The target was a spore cortex-lytic enzyme from Eubacteriales, possibly a single domain of it: MGPQTLKALGLTGGAPPSTGDLDIQLLAKVISAESRDEPYVGQVAVGAVIMNRIEHPSFPNTLPGVVYQPGAFTCMDDGQIDQPIADSCYRAAADALAGVDPSGGAVYYYNPETATNKWIRGLPIIKTIGKHVFCSAS

The starting binder was an antibody Fv: VH: QVQLQESGPGLVKPSQTLSLTCTVSGYSVSSNAAWNWIRQHPGKGLEWIGYIYYGDVTHYNPSLKSRVTISRDTSKNQFSLKLSSVTAADTAVYYCARDRLSEDYWGQGTLVTVSS VL: DVVMTQSPLSLPVTLGQPASISCRSSQSLVDDDGKTLLEWFQQRPGQSPRLLIYGASNRASGVPDRFSGSGSGTDFTLKISRVEAEDVGVYYCYQNLDLPLTFGQGTKLEIK

Structure prediction before any mutation:
């Protein structure tokens, strides 16, 4: 199911899917702001974390709800969300929306060189991709 | 049961390097926990020195950063503190401690005196 | 640096009476995920510190229910509902949000 198929479903006025062209744009923005300098598989993994949160009972159940959750992504606070979207991050958003999940089901990630608080450092580690450590909730 | 035990010289001369080792049992030092060094000056409160974390990432108190090295030896299940160029102001009880989520475990503490 | 300020620094208490210790941080201890990174430690005479409370209000394993923590943001309180002889010692608040990790000055609880 490619972006044009999702666009057609969302734009034709039928029951809108939870993933439309607006969802791809928003997800790509966040992936780019959070991981544009990461390897591609790490960009997909960031997107997958966001998608995994939508399905997790401890998080909002819509993409905008997860993305705009206060404090959830530093890019909302530091202006990175307003930067141009890297081309690879559009592809990573499409892969994450299609269910590709290199993170192993993670709902958190952090860079251990910069994120130092005890709570996130104590979460079960699934794997490291690039600079990010991907974690389960508990 | 996780247990931590500090070891090292109790007396160190000024300008030398203070070197302490924490031996860990009941848990792997390579696990995803922060392995801390903390000190307590005589009659005073606690001061965080630094920790070593997953992937050998280290963080040090800026007041000590240029003098501190924390490392670990997974083959002996130990982590260590080196504090260079010590003065009498470095006299303290030194603790090693593991923290992770809701679990903190501390060693017994070892007094290190810096004196001629 | 996040400055942790405790009050009082000395707390004489009659056995069986409540005790309350205040801690204030120079900045919010709430992280980006809404978790509060405030802990309380007990140091009995001649012993190493022991975790009592994490996340401002959650008792660590094995801690009696007479200990409770409350507060949010920058203002926190440790309460002991009925002080027992074994509660003598120094209590520290501690923030584990931002480096350097910092402790309060300590509050010495004594039986009067």
């Amino acid at each position: 199911m490619g972006p044009q198929t999702l666009k057609a479903l969302g734009l034709t006025g039928g029951a809108p899917p939870s993933t439309g062209d607006l969802d791809i744009q928003l997800l790509a923005k966040v992936i780019s702001a959070e991981s544009r300098d990461e390897p591609y598989v790490g960009q997909v993994a960031v997107g997958a974390v966001i998608m995994n949160r939508i399905e997790h009972p401890s998080f909002p159940n819509t993409l905008p709800g997860v993305v705009y959750q206060p404090g959830a992504f530093t890019c909302m606070d530091d202006g990175q969300i307003d930067q141009p979207i890297a081309d690879s991050c559009y592809r990573a958003a499409a892969d994450a929306l299609a269910g590709v999940d290199p993170s192993g089901g993670a709902v958190y990630y952090y860079n251990p060189e910069t994120a130092t608080n005890k709570w996130i450092r104590g979460l079960p580690i699934i794997k490291t991709i690039g600079k990010h450590v991907f974690c389960s909730a508990s | 049961q996780v247990q931590l035990q500090e070891s090292g010289p109790g007396l160190v001369k000024p300008s030398q390097t203070l070197s302490l080792t924490c031996t860990v049992s009941g848990y792997s030092v390579s696990s995803n926990a922060a392995w801390n060094w903390i000190r307590q000056h005589p009659g005073k409160g606690l001061e965080w020195i630094g920790y070593i974390y997953y992937g050998d990432v280290t963080h040090y108190n800026p007041s000590l950063k240029s003098r501190v090295t924390i490392s670990r030896d997974t083959s002996k299940n130990q982590f260590s503190l080196k504090l260079s160029s010590v003065t009498a102001a470095d006299t303290a009880v030194y603790y090693c401690a593991r923290d992770r989520l809701s679990e903190d475990y501390w060693g017994q503490g070892t007094l290190v005196t810096v004196s001629s | 640096d996040v400055v942790m300020t405790q009050s009082p620094l000395s707390l004489p208490v009659t056995l069986g009476q409540p005790a309350s210790i205040s801690c204030r941080s120079s900045q919010s201890l709430v992280d980006d995920d809404g978790k509060t990174l405030l802990e309380w430690f007990q140091q009995r005479p001649g012993q190493s510190p022991r975790l009592l409370i994490y996340g401002a209000s959650n008792r660590a394993s094995g801690v009696p229910d007479r200990f409770s923590g409350s507060g949010s943001g920058t203002d926190f309180t440790l309460k002991i509902s009925r002080v027992e002889a074994e509660d003598v010692g120094v209590y520290y608040c501690y923030q584990n949000l931002d480096l350097p990790l910092t402790f309060g000055q300590g509050t010495k609880l004594e039986i009067k």

The site centered on target Thr116 to Ile125, a stretch of loop and helix bearing Lys118, Trp119 and Arg121. Around it lay strand residues, including Tyr110 and Val133, and a loop at Gly71. Residues are numbered sequentially along each chain, not by an antibody scheme. All structures and effects were computed from predicted interfaces, not measured. Each step was compared with the parent sequence, the best design up to then.

## Step 1: light-chain Leu99→Val

With Leu99→Val, the binder was predicted to hold the target more firmly. Both side chains packed against target Thr116, but light-chain Asp33 now reached target Tyr108, and light-chain Leu97 formed a backbone hydrogen bond with target Asn117. The shorter valine may have let CDR-L3 settle closer. It was carried forward.

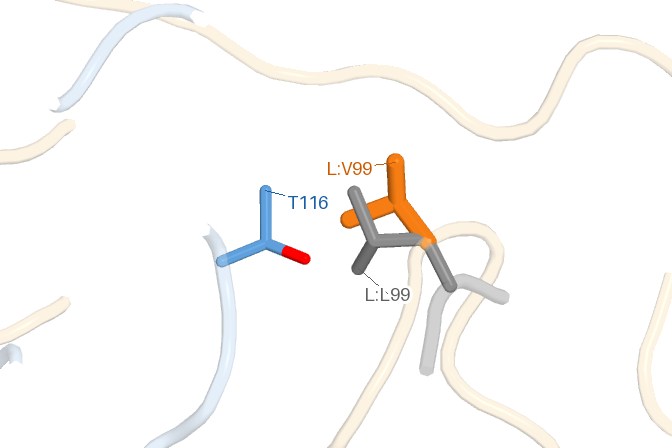
Light-chain Leu99→Val beside target Thr116, with the old side chain gray, the new one orange and target residues blue. Each close-up shows one of several predicted models, with close polar atoms joined by dashes; only those that persist from model to model count as bonds in the text.

## Step 2: heavy-chain Leu101→Tyr

Leu101→Tyr brought a loss in predicted affinity. Leucine had rested on target Gly122 and hydrogen-bonded through its backbone to target Lys118. Tyrosine lay against target Trp119 instead, and the backbone bond passed to heavy-chain Arg100, suggesting that the larger ring shifted CDR-H3.

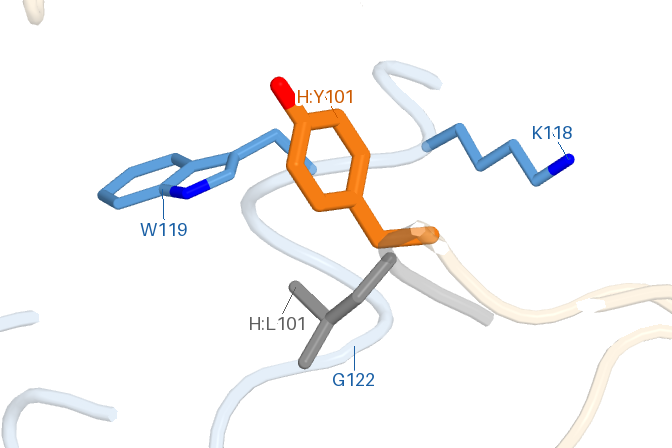
Heavy-chain Leu101→Tyr with target Lys118, Trp119 and Gly122.

## Step 3: heavy-chain Tyr54→Lys

Tyr54→Lys severely impaired modelled binding. The ring had covered target Ile125 and Val133, whereas the variant could not be placed reliably. A flexible, charged lysine was probably a poor cover for this hydrophobic patch.

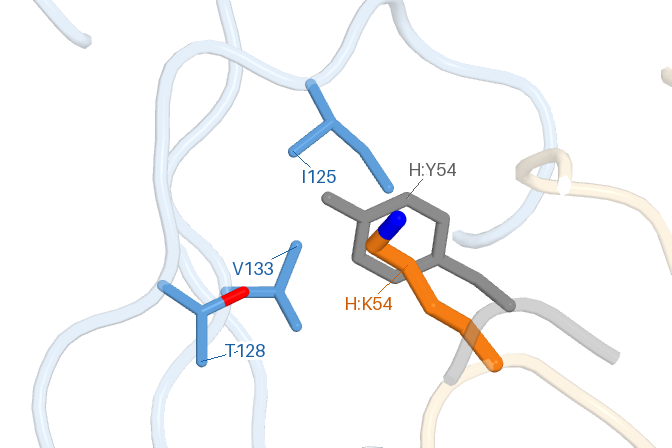
Heavy-chain Tyr54→Lys with target Ile125, Thr128 and Val133.

## Step 4: heavy-chain Asp99→Ser

Asp99→Ser was predicted to strongly disfavor complex formation. Aspartate had formed a salt bridge with target Arg121 and lain against target Lys118. No dependable structure emerged with serine, plausibly because it left these positive charges without a nearby counter-charge.

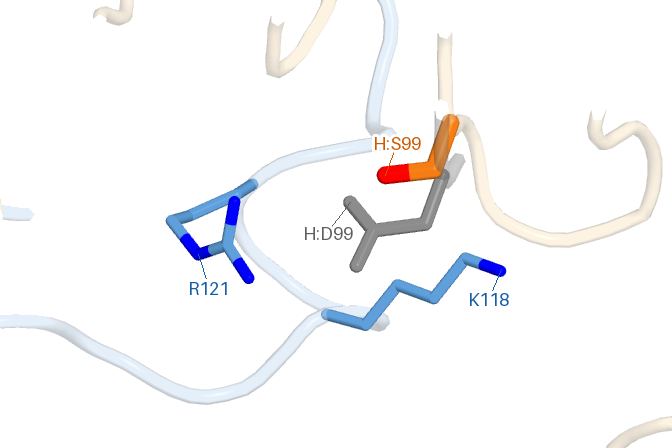
Heavy-chain Asp99→Ser with target Lys118 and Arg121.

## Step 5: heavy-chain Tyr53→Leu

With Tyr53→Leu, the modelled complex seemed far more loosely bound, and its arrangement was uncertain. Tyrosine had packed against target Tyr110, Pro112 and Arg121 while hydrogen-bonding to Tyr110 and the Arg121 backbone. Leucine offers neither a flat ring nor a hydroxyl, and either loss could have mattered.

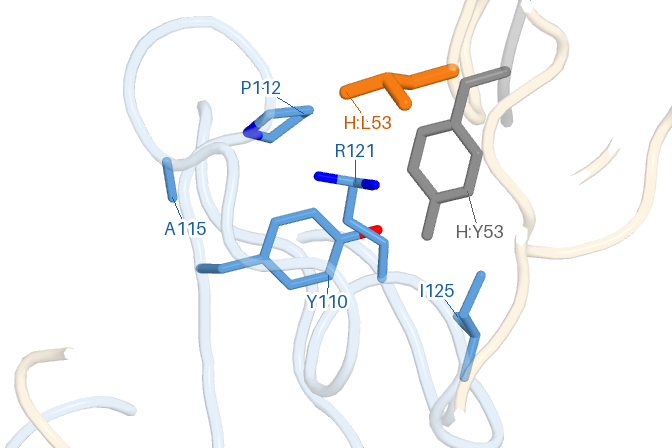
Heavy-chain Tyr53→Leu with target Tyr110, Pro112 and Arg121.

## Step 6: heavy-chain Tyr51→Pro

In the Tyr51→Pro variant, predicted recognition was much poorer than in the parent sequence. Tyrosine had lain against target Arg121, and the variant had no trustworthy placement. Proline removes the aromatic surface and constrains the backbone, so it may also have distorted CDR-H2.

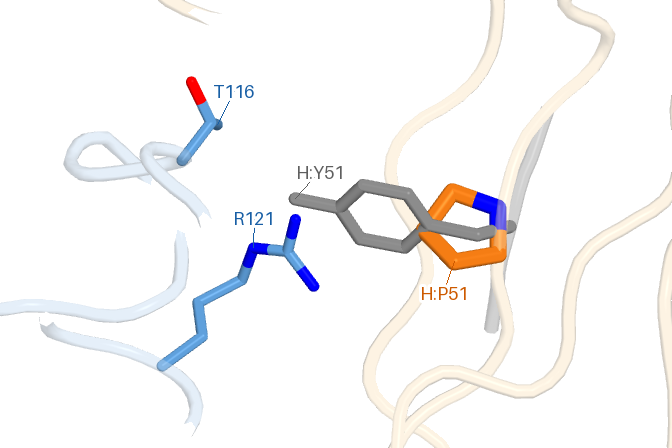
Heavy-chain Tyr51→Pro, laid onto the earlier design's pose, with target Thr116 and Arg121.

## Step 7: light-chain Asp32→Thr

With Asp32→Thr, the binder was expected to hold the target about as firmly. Aspartate had only grazed target Pro70, Gly71, Ala72 and Thr74, while threonine rested on Gly71. Charge apparently mattered little at this edge, and the parent sequence stayed.

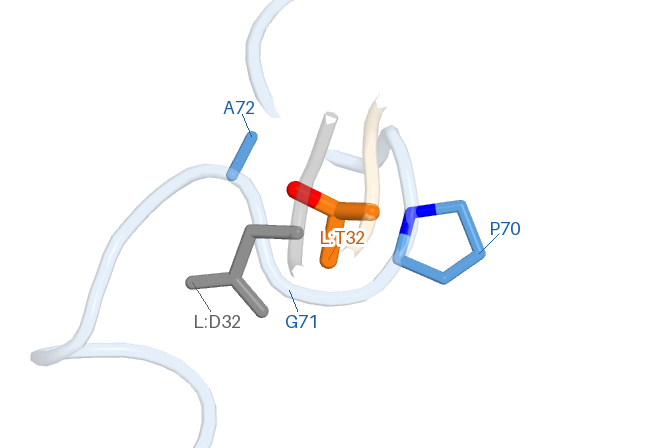
Light-chain Asp32→Thr, with the old binder laid onto the new pose, beside target Pro70, Gly71 and Ala72.

## Step 8: light-chain Glu39→Arg

Glu39→Arg caused a large loss in computed affinity. Glutamate had packed against target Lys118 and formed a salt bridge with it. The variant yielded no convincing complex, probably because a bulky positive group now faced the lysine.

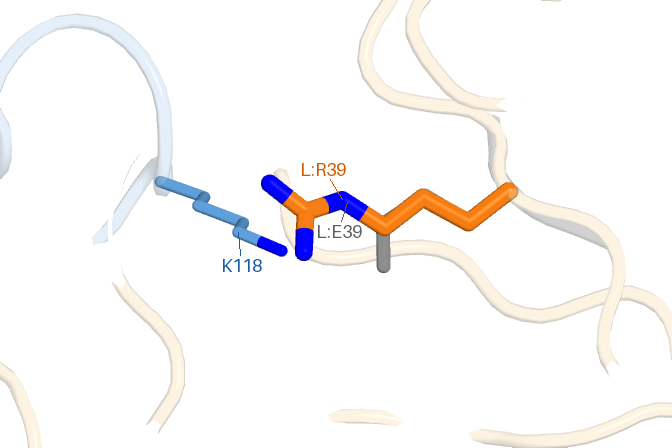
Light-chain Glu39→Arg, laid onto the earlier design's pose, with target Lys118.

## Step 9: heavy-chain Asp99→His

Asp99→His greatly impaired predicted binding and left the binder's position unresolved. Histidine is larger than aspartate and mostly neutral, so it could not replace the salt bridge to target Arg121. Since the small serine fared similarly, lost charge was a likelier explanation than size.

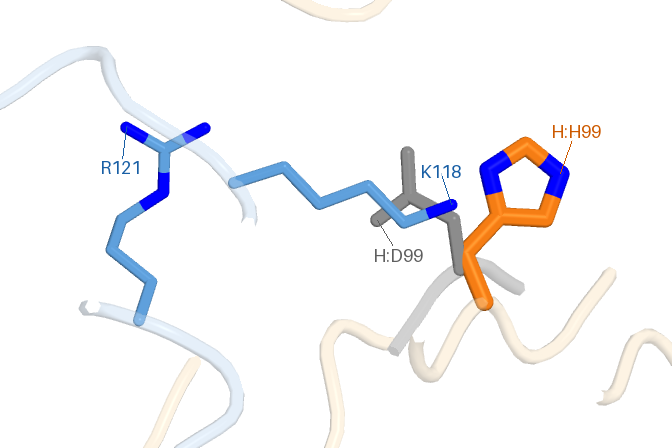
Heavy-chain Asp99→His with target Lys118 and Arg121.

## Step 10: heavy-chain Tyr51→Trp

In the model, Tyr51→Trp disfavored complex formation. Tryptophan kept the contact with target Arg121 and added target Thr116. However, heavy-chain His59 stopped packing on target Glu113, and its hydrogen bond moved from the backbone of target Pro112 to that of Glu113. An aromatic ring seemed better tolerated than proline, but this one may have crowded its neighbor.

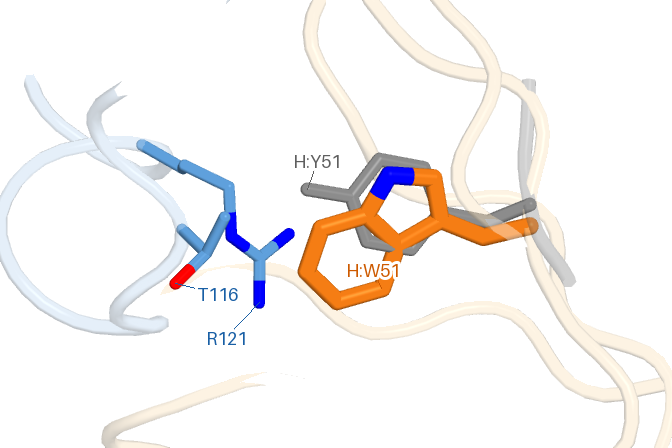
Heavy-chain Tyr51→Trp with target Thr116 and Arg121.

## Step 11: heavy-chain Arg100→Lys

With Arg100→Lys, the predicted complex seemed about as tightly bound. Arginine had touched target Gly122 and hydrogen-bonded to its backbone, whereas lysine used its own backbone to bond with target Lys118. The exchange appeared roughly even, and arginine stayed.

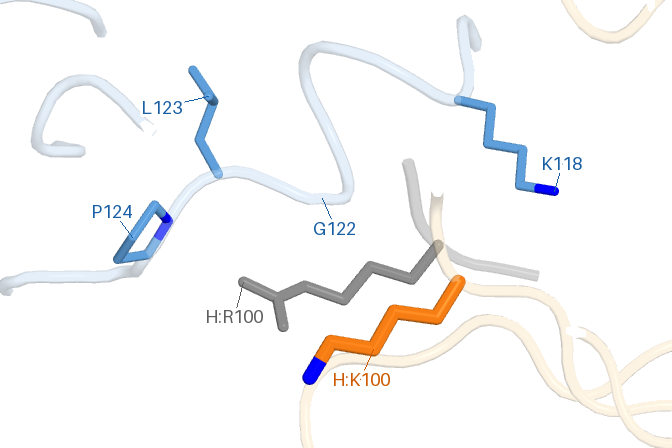
Heavy-chain Arg100→Lys with target Lys118 and Gly122.

## Step 12: heavy-chain Asp104→Pro

In the Asp104→Pro variant, computed recognition was far poorer, with no credible binding arrangement. Aspartate had formed a salt bridge with target Lys118 in the starting design but only brushed it in the parent sequence. So faint a contact did not explain the loss; proline may have bent CDR-H3, or the nearby charge may still have counted.

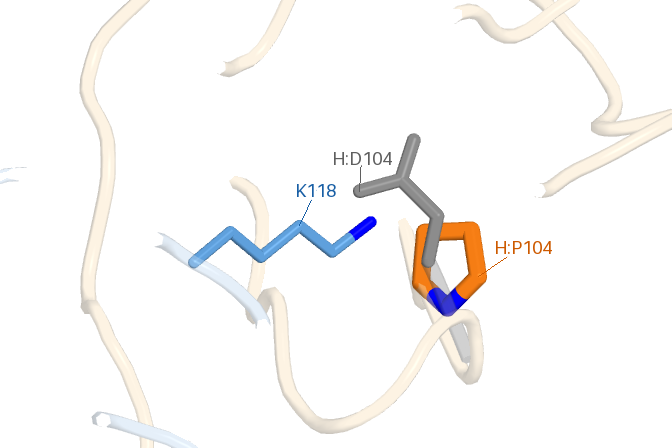
Heavy-chain Asp104→Pro with target Lys118.

## Step 13: heavy-chain Asn32→Gly

With Asn32→Gly, the binder was predicted to hold the target less firmly. Asparagine had hydrogen-bonded to the backbone of target Leu123 and packed against target Ile125. Glycine, lacking a side chain, merely skimmed target Arg121 and Ile125. The missing contacts may have been the cost in this parent sequence.

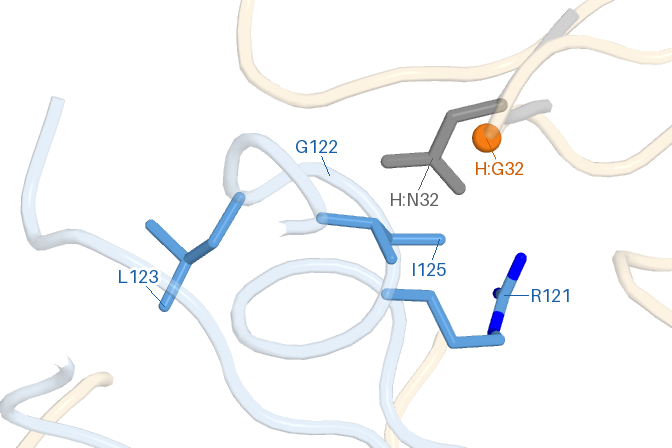
Heavy-chain Asn32→Gly with target Arg121, Leu123 and Ile125.

## Step 14: light-chain Asp31→Asn

Asp31→Asn gave a gain in predicted affinity. Aspartate had simply packed against target Asn117, and asparagine added a hydrogen bond to it. An amide can donate as well as accept, which probably suited this partner. The gain came although light-chain Asp33 left target Tyr108 and light-chain Leu97 lost contacts with target Thr116 and Asn117. The substitution was carried forward.

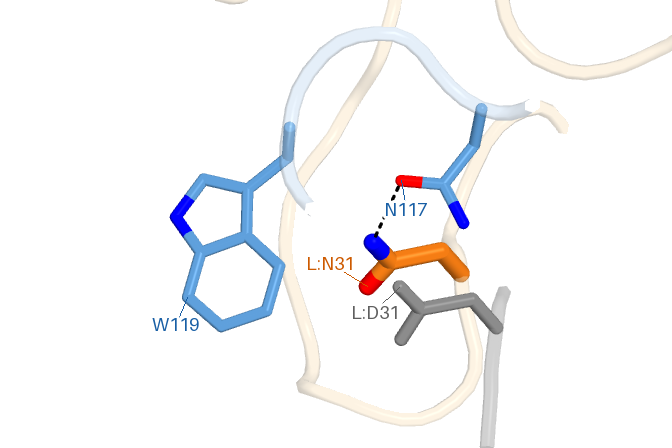
Light-chain Asp31→Asn with target Asn117 and Trp119.

## Step 15: light-chain Leu101→Tyr

Leu101→Tyr in the light chain improved modelled binding. Leucine had scarcely reached target Arg121, while tyrosine hydrogen-bonded to it and to the backbone of target Thr116. Its length and hydroxyl likely let it bridge these polar groups. Light-chain Asp98 also bonded to Thr116, and light-chain Asp33 regained target Tyr108. In exchange, light-chain Asn96 lost its bond to Arg121, and light-chain Glu39 stopped packing on target Lys118 but kept the salt bridge. Tyrosine was carried forward.

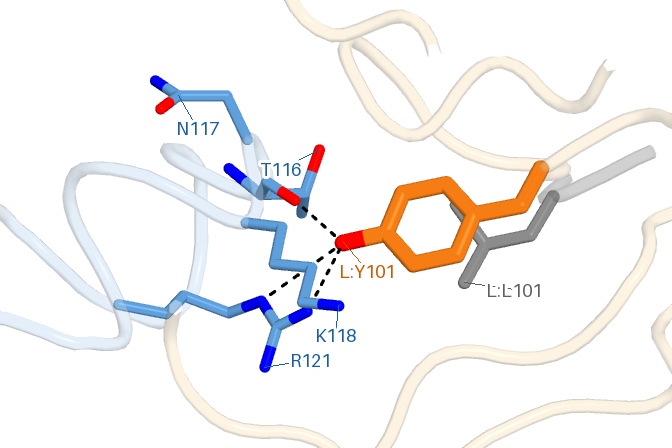
Light-chain Leu101→Tyr with target Thr116 and Arg121.

## Step 16: heavy-chain Asn32→Gly

In the updated parent sequence, Asn32→Gly was predicted to leave complex formation about unaffected. Glycine again gave up the bond to target Leu123 and the packing on target Ile125. Light-chain Glu39 regained packing on target Lys118, but heavy-chain Arg100 left target Gly122 and light-chain Asp33 left target Tyr108. These contacts did not explain the difference from step 13, though the improved light chain may have made asparagine more dispensable. Asparagine stayed.

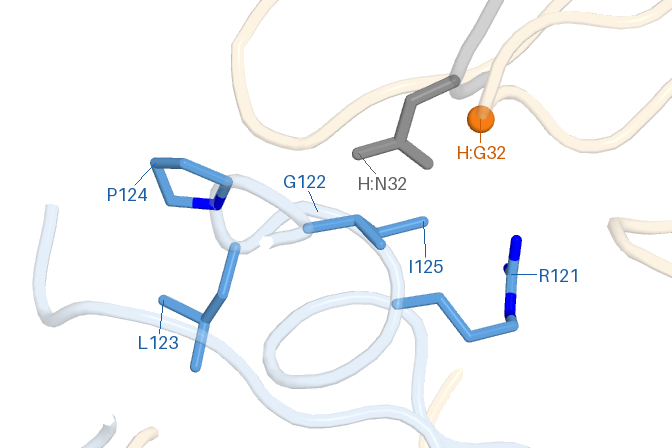
Heavy-chain Asn32→Gly with target Arg121, Leu123 and Ile125.

## Step 17: light-chain Asp32→Asn

With Asp32→Asn, the computed complex seemed about as tightly bound. Both residues rested on target Gly71, although light-chain Leu97 lost its backbone bond with target Asn117. As with threonine, removing the charge made little apparent difference, and aspartate stayed.

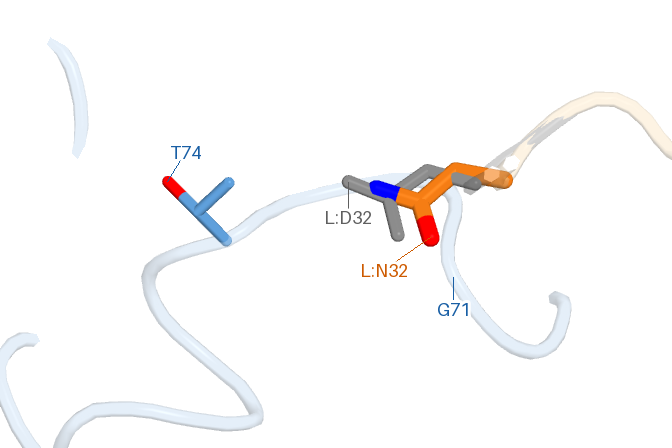
Light-chain Asp32→Asn with target Gly71 and Thr74.

## The final design

The best design carried light-chain Asp31→Asn + Leu99→Val + Leu101→Tyr. It was predicted to bind far better than the start, with moderate confidence in the modelled interface.

Its sequence was: VH: QVQLQESGPGLVKPSQTLSLTCTVSGYSVSSNAAWNWIRQHPGKGLEWIGYIYYGDVTHYNPSLKSRVTISRDTSKNQFSLKLSSVTAADTAVYYCARDRLSEDYWGQGTLVTVSS VL: DVVMTQSPLSLPVTLGQPASISCRSSQSLVNDDGKTLLEWFQQRPGQSPRLLIYGASNRASGVPDRFSGSGSGTDFTLKISRVEAEDVGVYYCYQNLDVPYTFGQGTKLEIK

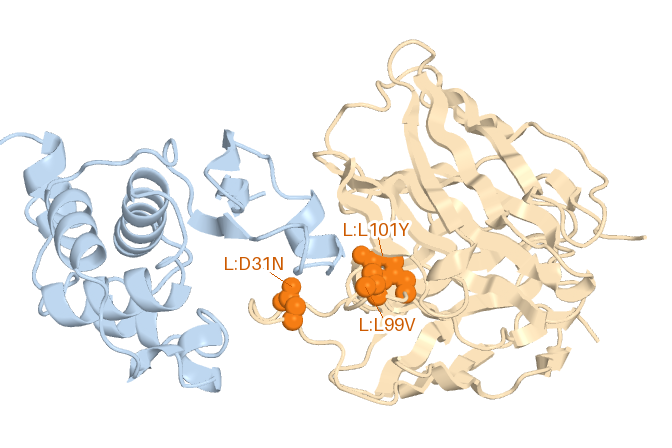
The whole final complex, with the target pale blue, the binder pale orange and side chains that differ from the start as orange spheres.

## What the target wanted

The predictions favored acidic residues facing the target's positive center: heavy-chain Asp99 for Arg121 and light-chain Glu39 for Lys118. They also favored heavy-chain tyrosines at 51 against target Arg121, at 53 by target Tyr110 and Pro112, and at 54 over target Ile125 and Val133.

Around target Thr116, Asn117 and Arg121, the light chain did best with a compact valine at 99 and neutral hydrogen-bonding side chains, Asn31 and Tyr101. Light-chain 32 tolerated other small polar residues, heavy-chain 100 accepted lysine, and the value of heavy-chain Asn32 depended on the background.

The predictions argued against removing or reversing the central negative charges, replacing heavy-chain Tyr53 with leucine or Tyr54 with lysine, enlarging heavy-chain 51 or 101, and placing proline at heavy-chain 51 or 104.